# Residue replacements at a nanobody interface with a bacterial polyketide cyclase

Target, a bacterial polyketide cyclase (possibly a single domain): MSIANTWGTSPEERRLSYPCDRLIAHPADSLYRGVTIDASPQTVFRWLCQMGVAPYSYDWIDNCGRKSPRALTPGLEDLVVGQDVMEIFQLADFAYDQHLTLRIKANSRAQRLFGDIAVSYLIVAKGARSCRLLVKLVVQPPPGVWGKLTRSLLPWGDLIMMRRQLLNFKQLAERRGIEGHSHLG

Starting binder, a 124-residue nanobody: QVQLQESGGGLVQAGGSLRLSCTVSGRIAEYYTMGWFRQAAGKGREFVAAMFWALGGTYHTDSVKGRFTISKDSAKNTMYLQMNSLKPEDTAVYYCAHNRRLIEDFSESMFDNWGQGTQVTVSS

Computed backbone of the complex, before any changes:
């Protein structure tokens, strides 16, 4: 398995059953990402909810040059299944402080281009102030030659963008005393 | 909140097998951690095995690896500990434990709810 498929995860973490596994029955590929974040599961989950307003990867590539907010945006923790996330996804399922699971929008240009994709962000506590943030993507690429090309390139493209996203969430969640505690009910 | 009921303990000869059960009732989230601990006479409670309920991950302490297997029956909300090749040093009160979060820190303090325990005695 290449690092594009497994970045930052252990074999044990890759053997877990992720919520996204229930969404795509026969995926062609599974991609795994993981980082350790020295923050509580609750803090990490609040930053995951921020995907409702920005992707937190490379803003000049996937956010039209707009900056992803460095403070928590009020109201994003009021989750509704079906809400838009990061332009091309919808929220498919969640459990507070434990996971967010996304599915690429059905019948969208993104789905025709990249295929069917489900993504689970999973939080596993390692202690009171430390956790593993794990991500699994399950992918069913589009048929034909385009699908073969997508299957070869998507793991690397996703690694580039998602590694930045996860490191940004790590940096933001590990901040103490100022921005990480700011939100309104 | 969550209530735990253990069963299946007893007396067995060395080399024998037992299966412990822990039935979970009350308000149960989908993603939680279940564990087995044991306490030998005069000792503190020690971790034996754990599992993530929905995720399927299992963990065992080194001294029981290959001999004990943690499993579940989701329809009955019951966790099991299959104990094979039992040794006299496995003699202890075995406790079922629950945490409402996914945790990989299996220290006693990380678990919220506990059963009353079931005695396992392994004779030589």
């Amino acid at each position: 398995m290449s690092i594009a498929n497994t970045w930052g995860t252990s074999p044990e973490e890759r053997r877990l059953s992720y919520p996204c596994d229930r969404l795509i029955a026969h995926p062609a590929d599974s991609l795994y990402r993981g980082v350790t974040i020295d923050a509580s599961p609750q803090t990490v989950f609040r930053w995951l909810c921020q995907m409702g307003v920005a992707p937190y990867s490379y803003d000049w590539i996937d956010n039209c040059g707009r900056k992803s907010p460095r403070a928590l945006t009020p109201g994003l923790e009021d989750l509704v299944v079906g809400q838009d996330v990061m332009e091309i996804f919808q929220l498919a399922d969640f459990a507070y402080d434990q996971h967010l699971t996304l599915r690429i929008k059905a019948n969208s240009r993104a789905q025709r281009l990249f295929g069917d994709i489900a993504v689970s962000y999973l939080i596993v506590a390692k202690g009171a102030r430390s956790c593993r943030l794990l991500v699994k993507l399950v992918v069913q690429p589009p048929p034909g030659v385009w699908g073969k090309l997508t299957r070869s390139l998507l793991p690397w493209g996703d690694l580039i963008m998602m590694r930045r996203q996860l490191l940004n969430f790590k940096q933001l969640a590990e901040r103490r005393g100022i921005e990480g505690h700011s939100h309104l009910g | 909140q969550v209530q735990l009921q253990e069963s299946g303990g007893g007396l067995v000869q060395a080399g024998g097998s037992l299966r412990l059960s822990c039935t979970v009732s009350g308000r149960i989230a989908e993603y939680y951690t279940m564990g087995w601990f044991r306490q030998a006479a005069g000792k503190g409670r020690e971790f034996v095995a754990a599992m993530f309920w929905a995720l399927g991950g299992t963990y065992h302490t080194d001294s029981v690896k290959g001999r004990f297997t943690i499993s579940k029956d989701s329809a009955k909300n019951t966790m099991y500990l299959q104990m094979n090749s039992l040794k006299p040093e496995d003699t202890a009160v075995y406790y079922c434990a629950h945490n409402r979060r996914l945790i990989e820190d299996f220290s006693e303090s990380m678990f919220d709810n506990w059963g009353q325990g079931t005695q396992v005695t392994v004779s030589s």

In the starting model, the binder's CDR1 loop lay against target Pro19, Arg22, Ala95, Gln98 and His99, while CDR2 covered target Leu16, Ser17 and Leu122. CDR3 ran along the target strand bearing Val124, Ala125 and Lys126. Numbering is sequential along each chain and follows no antibody scheme; residues belong to the binder unless marked as the target's.

All structures and binding outcomes were computed from modelled interfaces, and none was measured. Each candidate was made from, and compared with, the current lead, initially the starting binder.

## CDR1 and CDR3

Once Tyr31 to His and Arg100 to Gln were introduced, predicted binding became far weaker. Tyr31 had rested on target Pro19, Ala95 and His99 and hydrogen-bonded to target Arg22 and Gln98, whereas Arg100 had only grazed target Gln98. The smaller, more polar histidine may have filled that patch poorly, but no reliable binding geometry emerged to test this.

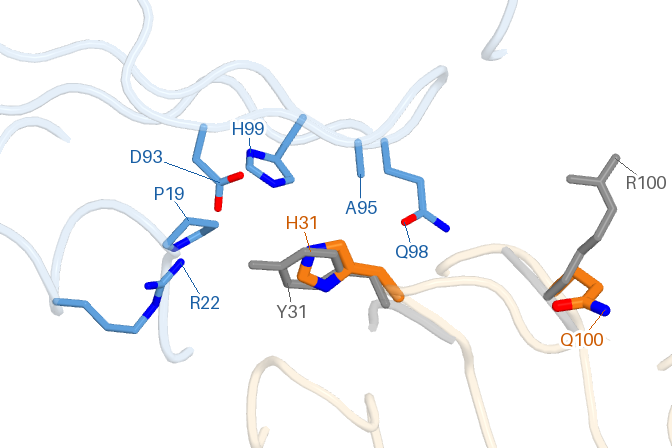
Tyr31 to His and Arg100 to Gln, with old side chains in gray, new ones in orange, and target Pro19, Arg22, Ala95, Gln98 and His99 in blue. In every panel, a dashed line is a polar contact in that particular model; the discussion ignores those that don't recur across predictions.

The candidate carrying Tyr31 to Asn and Glu104 to Phe was predicted to bind far less tightly than the current lead. It gave up both the ring at position 31 and the carboxylate that had formed a salt bridge with target Lys126. The binder again could not be placed with confidence, so the starting sequence was retained.

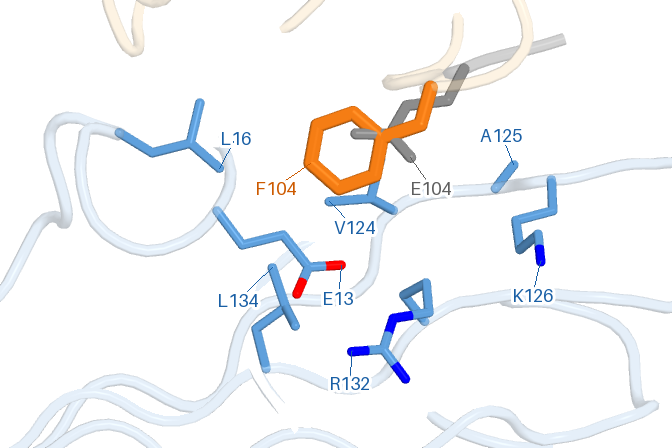
Glu104 to Phe beside target Glu13, Leu16, Val124 and Lys126.

With Arg101 to Tyr and Glu104 to Leu in place, the modelled binder far outperformed the current lead and succeeded it. Position 101 exchanged a salt bridge with target Asp97 for packing against target Pro41 and Ala125 and a hydrogen bond to target Gln42. Glu104 had paired with target Lys126 and bonded to the target Ala125 backbone, but had also lain near the like charge of target Glu13. Leu104 kept the contact with target Val124 and added target Glu12 and Leu16.

Less repulsion and more buried nonpolar surface plausibly outweighed the lost salt bridges, although neither replacement was isolated. The binder also shifted: Glu30 and Tyr31 released target Arg22, Leu55 moved from target Leu16 to Pro19, and Tyr31 and Arg100 gained contacts with target Gln98.

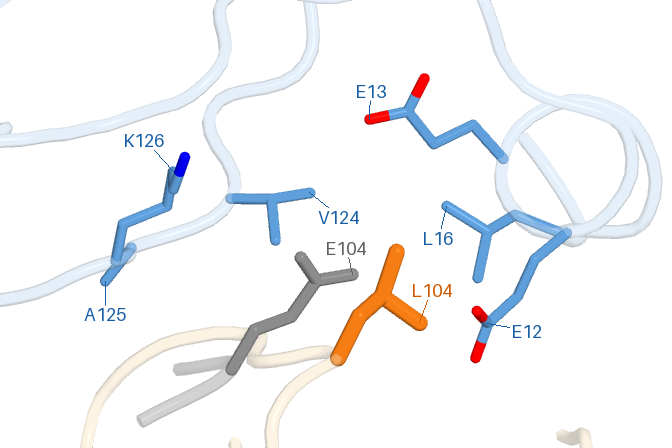
Glu104 to Leu among target Glu12, Glu13, Leu16, Val124 and Lys126.

## Around target Leu16 and Val124

The combination of Leu55 to Met and Leu104 to Thr was computed to be strongly detrimental and was dropped. Met55 still touched target Pro19 and Leu122 but lost the packing and backbone hydrogen bond at target Ser17. Thr104 stayed on target Leu16 and Val124, trading target Glu12 for a hydrogen bond to target Lys126. That polar contact apparently did not repay the losses at the two positions.

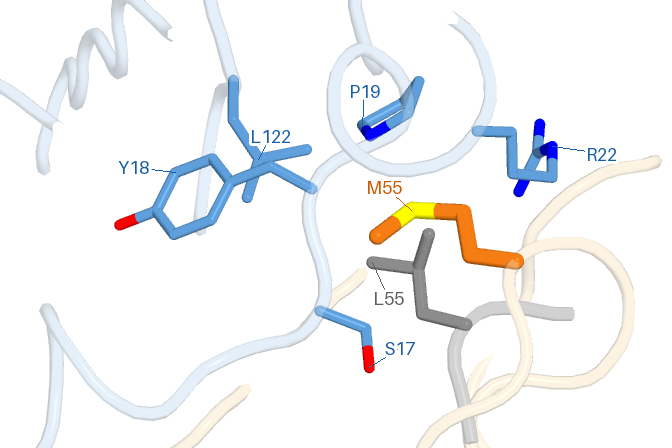
Leu55 to Met near target Ser17, Pro19 and Leu122.

After Tyr101 to Arg and Leu104 to Phe were introduced, predicted binding weakened greatly, leaving the current lead unchanged. The restored arginine only brushed target Pro41 and Gln42, which tyrosine had engaged. Phe104 left target Glu12 and Leu16 for target Glu13 and Arg132, keeping target Val124 and adding a main-chain bond to target Ala125. CDR1 recovered its bonds to target Arg22, but Arg100, Ile103 and Met110 all lost contacts, suggesting a less well seated CDR3.

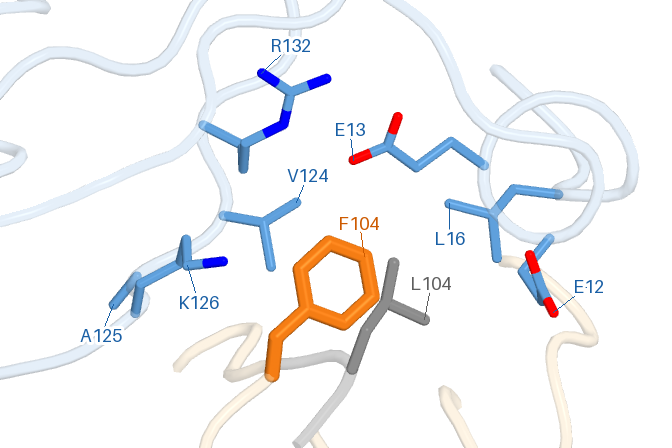
Leu104 to Phe with target Glu13, Leu16, Val124, Ala125 and Arg132.

## From target Gln98 to the Val124 strand

The candidate with Ala29 to Val and Glu30 to Ala was predicted to bind about as tightly as the current lead and was not adopted. Position 29 only skimmed target Gln98 with either side chain. Glu30 had made glancing contact with target Phe94, Ala95 and Gln98, of which alanine kept the last. With the salt bridge to target Arg22 already gone, there was probably little to lose.

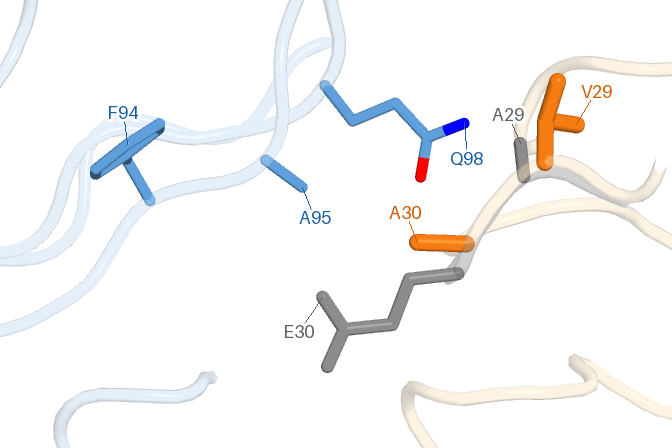
Ala29 to Val and Glu30 to Ala next to target Phe94, Ala95 and Gln98.

With Phe52 to Thr and Leu104 to Ala in place, the modelled binder fell far short of the current lead and was discarded. Both original side chains had pressed against target Leu16. Thr52 made no lasting contact, Ala104 reached target Leu16 but no longer Glu12 or Val124, and Leu55 came off target Leu122. Shrinking both residues probably left this hydrophobic surface poorly covered.

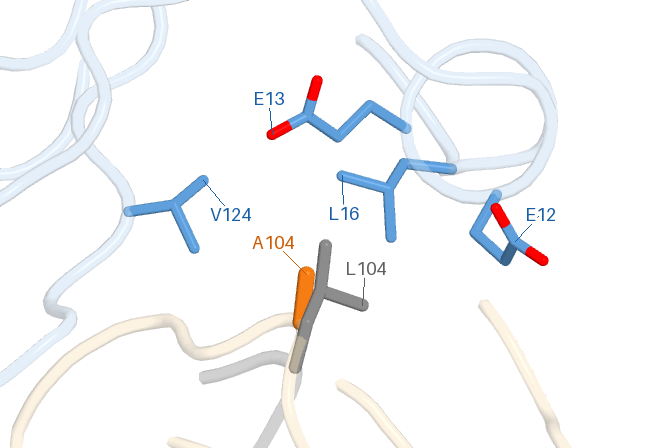
Leu104 to Ala facing target Glu12, Glu13, Leu16 and Val124.

Arg100 to Leu together with Leu102 to Ile was computed to be inconsequential and was not carried forward. Position 100 kept its backbone hydrogen bond to target Gln98. Ile102 lost target Leu122 but preserved the packing on target Val124 and the main-chain bond to target Ala125. Reliance on backbone atoms may explain why these side-chain changes were tolerated.

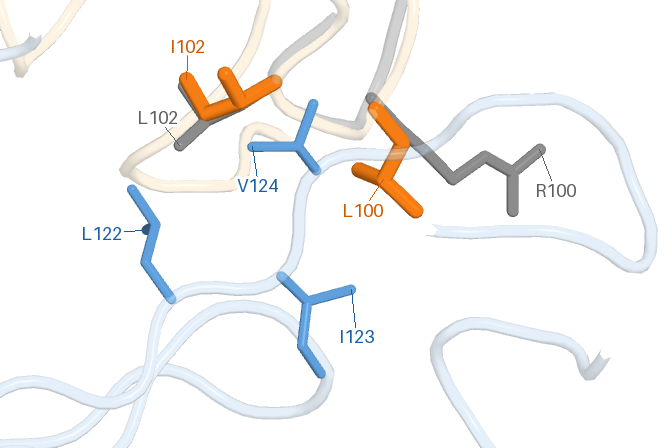
Arg100 to Leu and Leu102 to Ile with target Leu122, Ile123 and Val124.

Once Tyr32 to Ser and Leu102 to Val were introduced, predicted binding tightened, and this candidate became the current lead. Position 32 remained in marginal contact with target Gln98. Val102, like isoleucine before it, gave up target Leu122 while holding target Val124 and the Ala125 backbone. Tyr31 switched a hydrogen bond from target His99 to Arg22, and Leu55 gained target Tyr18 while losing target Leu122 and its bond to target Ser17. These exchanges did not clearly explain the gain.

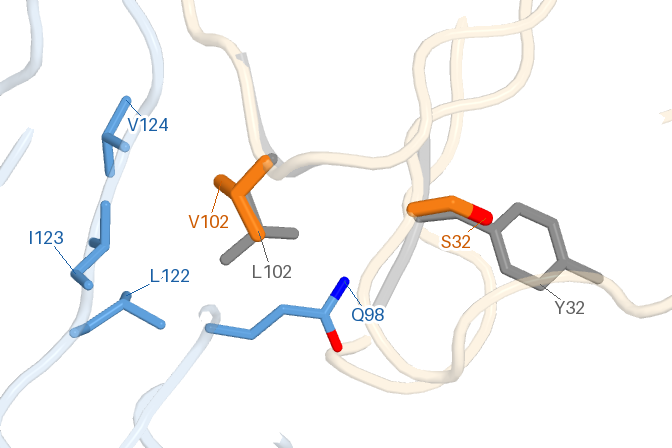
Tyr32 to Ser and Leu102 to Val with target Gln98, Leu122 and Val124.

The candidate bearing Ile103 to Leu and Leu104 to Ile was predicted to bind far less tightly than the current lead and was set aside. Position 103 still lay on target Ala125. Ile104 retained target Glu13, Leu16 and Val124, losing only target Glu12, and Leu55 regained its bond to target Ser17. Such small differences did not account for so large a drop, although the position of the side-chain branch may have affected the fit.

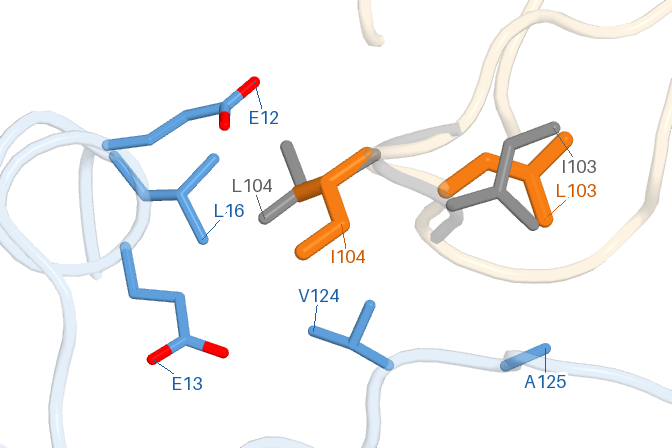
Ile103 to Leu and Leu104 to Ile against target Glu12, Glu13, Leu16, Val124 and Ala125.

## CDR2 and the target backbone at Arg15 to Ser17

With Gly57 to Asn and Ser109 to Glu in place, the modelled binder roughly matched the current lead, which was kept. Where glycine had made no stable contact, Asn57 lay against target Leu16 and hydrogen-bonded to the backbone of target Arg15 and Ser17, with a further bond to that serine. Position 109 had no consistent partner before or after. The new bonds may only have repaid the cost of displacing water, or Glu109 may have offset a benefit.

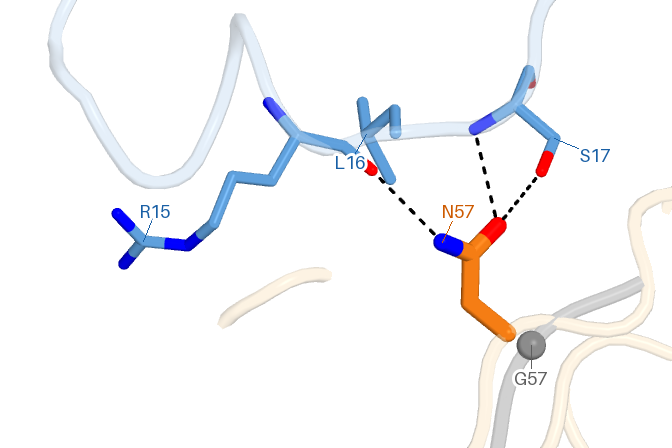
Gly57 to Asn alongside target Arg15, Leu16 and Ser17.

The pairing of Ser32 to Pro with Gly57 to Asn was computed to be beneficial and became the current lead. Asn57 again contacted target Leu16 and bonded to the backbone of target Arg15 and Ser17, while Pro32 lost serine's faint contact with target Gln98. Tyr31 regained its bond to target His99 and left target Pro19 and Arg22, and Leu55 left target Tyr18. Proline restricts the backbone and may have steadied CDR1, but its contribution could not be separated from that of Asn57.

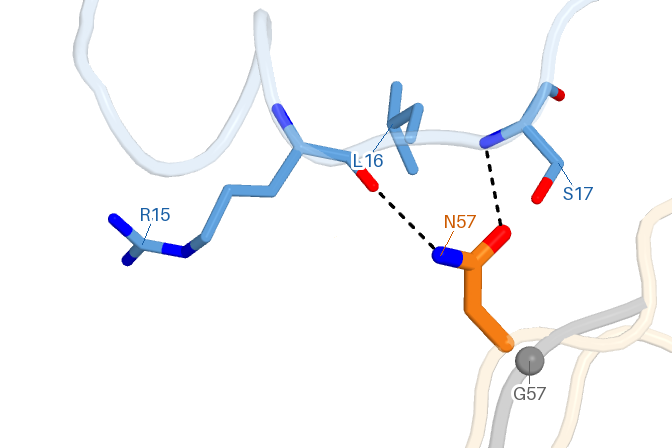
Gly57 to Asn and the neighbouring target residues Arg15, Leu16 and Ser17.

## CDR1 at target Ala95, Gln98 and His99

After Tyr31 to Phe and Ile103 to Phe were introduced, predicted binding weakened, and neither was kept. Phe31 preserved the packing on target Ala95, Gln98 and His99 but lost the hydrogen bonds to the latter two. Phe103 touched target Ala125 as isoleucine had, and Leu104 lost target Glu13. The result was consistent with a useful tyrosine hydroxyl, though the added bulk at position 103 could also have been responsible.

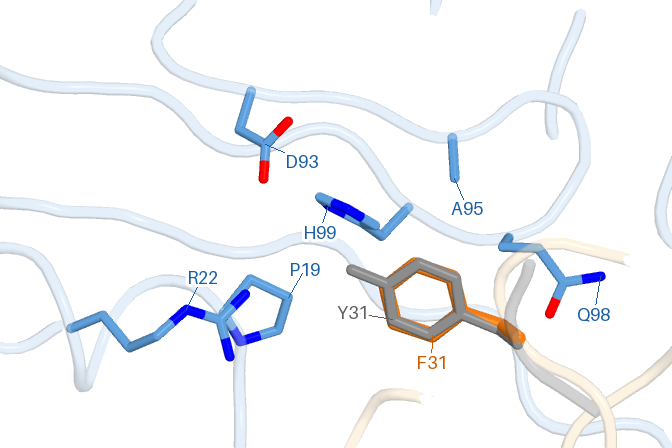
Tyr31 to Phe near target Ala95, Gln98 and His99.

The candidate with Tyr31 to Arg and Val102 to Ala was predicted to bind far less tightly than the current lead and was rejected. Arg31 maintained none of tyrosine's contacts. Ala102 kept the main-chain bond to target Ala125 but seemed too short to reach target Val124. Pro32 gained target Gln98 and Leu55 shifted its packing from target Ser17 to Leu122, while Asn57 lost its bond to target Arg15, so the disturbance extended into CDR2.

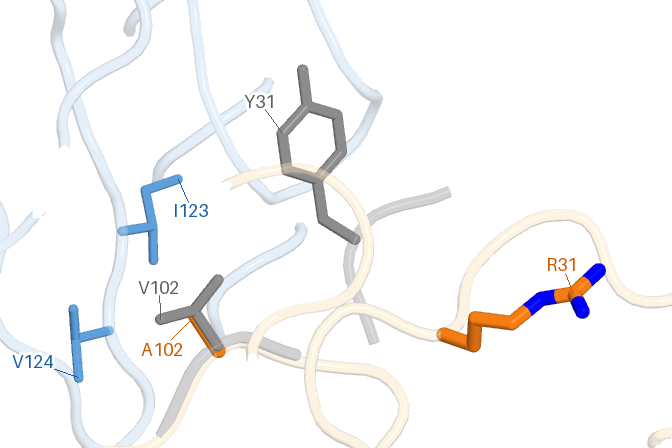
Tyr31 to Arg and Val102 to Ala with target Ile123 and Val124, the previous binder overlaid on the new pose.

With Tyr31 to Ile and Arg100 to Leu in place, the modelled binder performed far worse than the current lead, which stood. Neither new residue held a persistent contact, and both backbone hydrogen bonds to target Gln98 disappeared, although Tyr101 gained target Asp97. Because Leu100 had been tolerated in an earlier candidate, Ile31 was the likelier cause. Hydrophobicity alone apparently could not substitute for the flat ring.

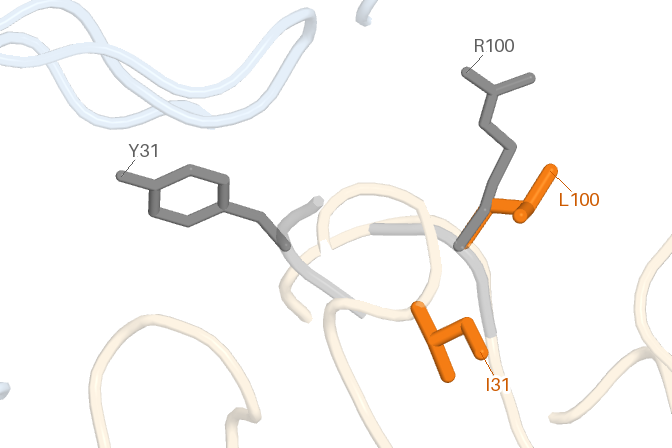
Tyr31 to Ile and Arg100 to Leu, with the previous binder overlaid on the new pose and no target residue near enough to draw.

Tyr31 to Lys combined with Met110 to Ile was computed to be strongly detrimental and was not retained. Lys31 did not settle on the patch that tyrosine had occupied, and Ile110 only grazed target Lys126, against which methionine had packed. Pro32 and Tyr101 gained some packing, but the hydrogen bonds from Asn57 to target Arg15 and from Tyr101 to target Gln42 were lost. As with arginine, a flexible, charged chain at position 31 seemed a poor stand-in for the ring.

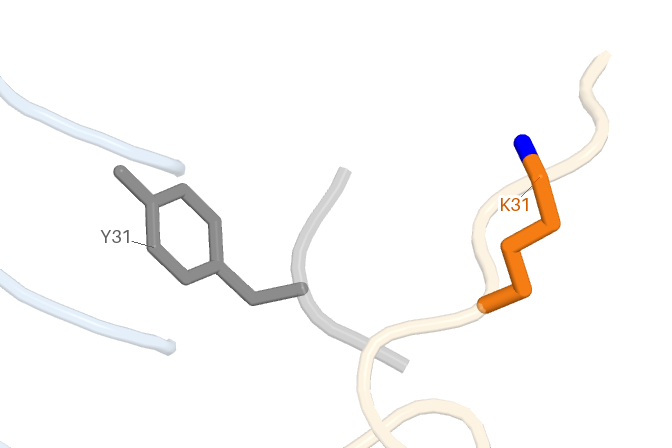
Tyr31 to Lys, with the previous binder superimposed on the new pose and no target residue within drawing range.

## The whole interface

The best design carried Tyr32 to Pro (by way of Ser), Gly57 to Asn, Arg101 to Tyr, Leu102 to Val and Glu104 to Leu. It was predicted to bind far more tightly than the starting nanobody, and its interface was modelled with confidence.

Final sequence: QVQLQESGGGLVQAGGSLRLSCTVSGRIAEYPTMGWFRQAAGKGREFVAAMFWALGNTYHTDSVKGRFTISKDSAKNTMYLQMNSLKPEDTAVYYCAHNRYVILDFSESMFDNWGQGTQVTVSS

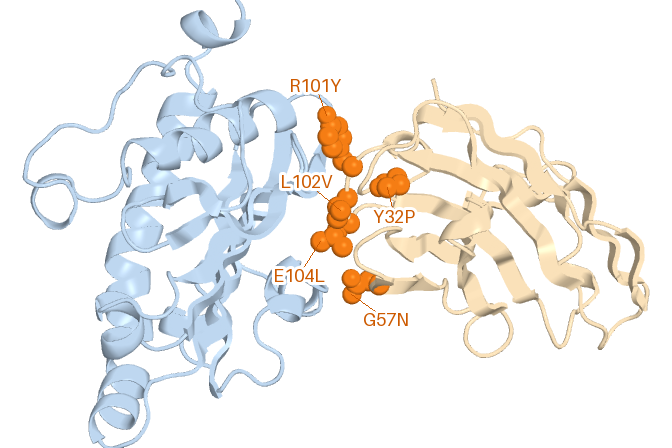
The final complex, with the target in pale blue, the binder in pale orange and side chains that differ from the start as orange spheres.

Because replacements came in pairs, preferences at single positions remained inferences. In CDR1, the predictions favored tyrosine at position 31, an aromatic ring able to hydrogen-bond at the patch formed by target Ala95, Gln98 and His99, with proline beside it. In CDR2, they favored hydrophobic Phe52 and Leu55 over target Leu16 and Pro19, and the amide of Asn57 along the adjoining target backbone. In CDR3, they favored Tyr101 against target Pro41 and Gln42, aliphatic Val102 and Ile103 along target Val124 and Ala125, Leu104 spanning target Leu16 and Val124, and Met110 on target Lys126.

Positions 29, 30, 100 and 109 appeared more permissive. The predictions disfavored every candidate that removed Tyr31, especially with a charged, aliphatic or smaller polar residue. They also argued against an acid at position 104 near target Glu13, against exchanging Leu104 for a smaller, β-branched or aromatic residue, and against thinning the hydrophobic cover over target Leu16 and Val124.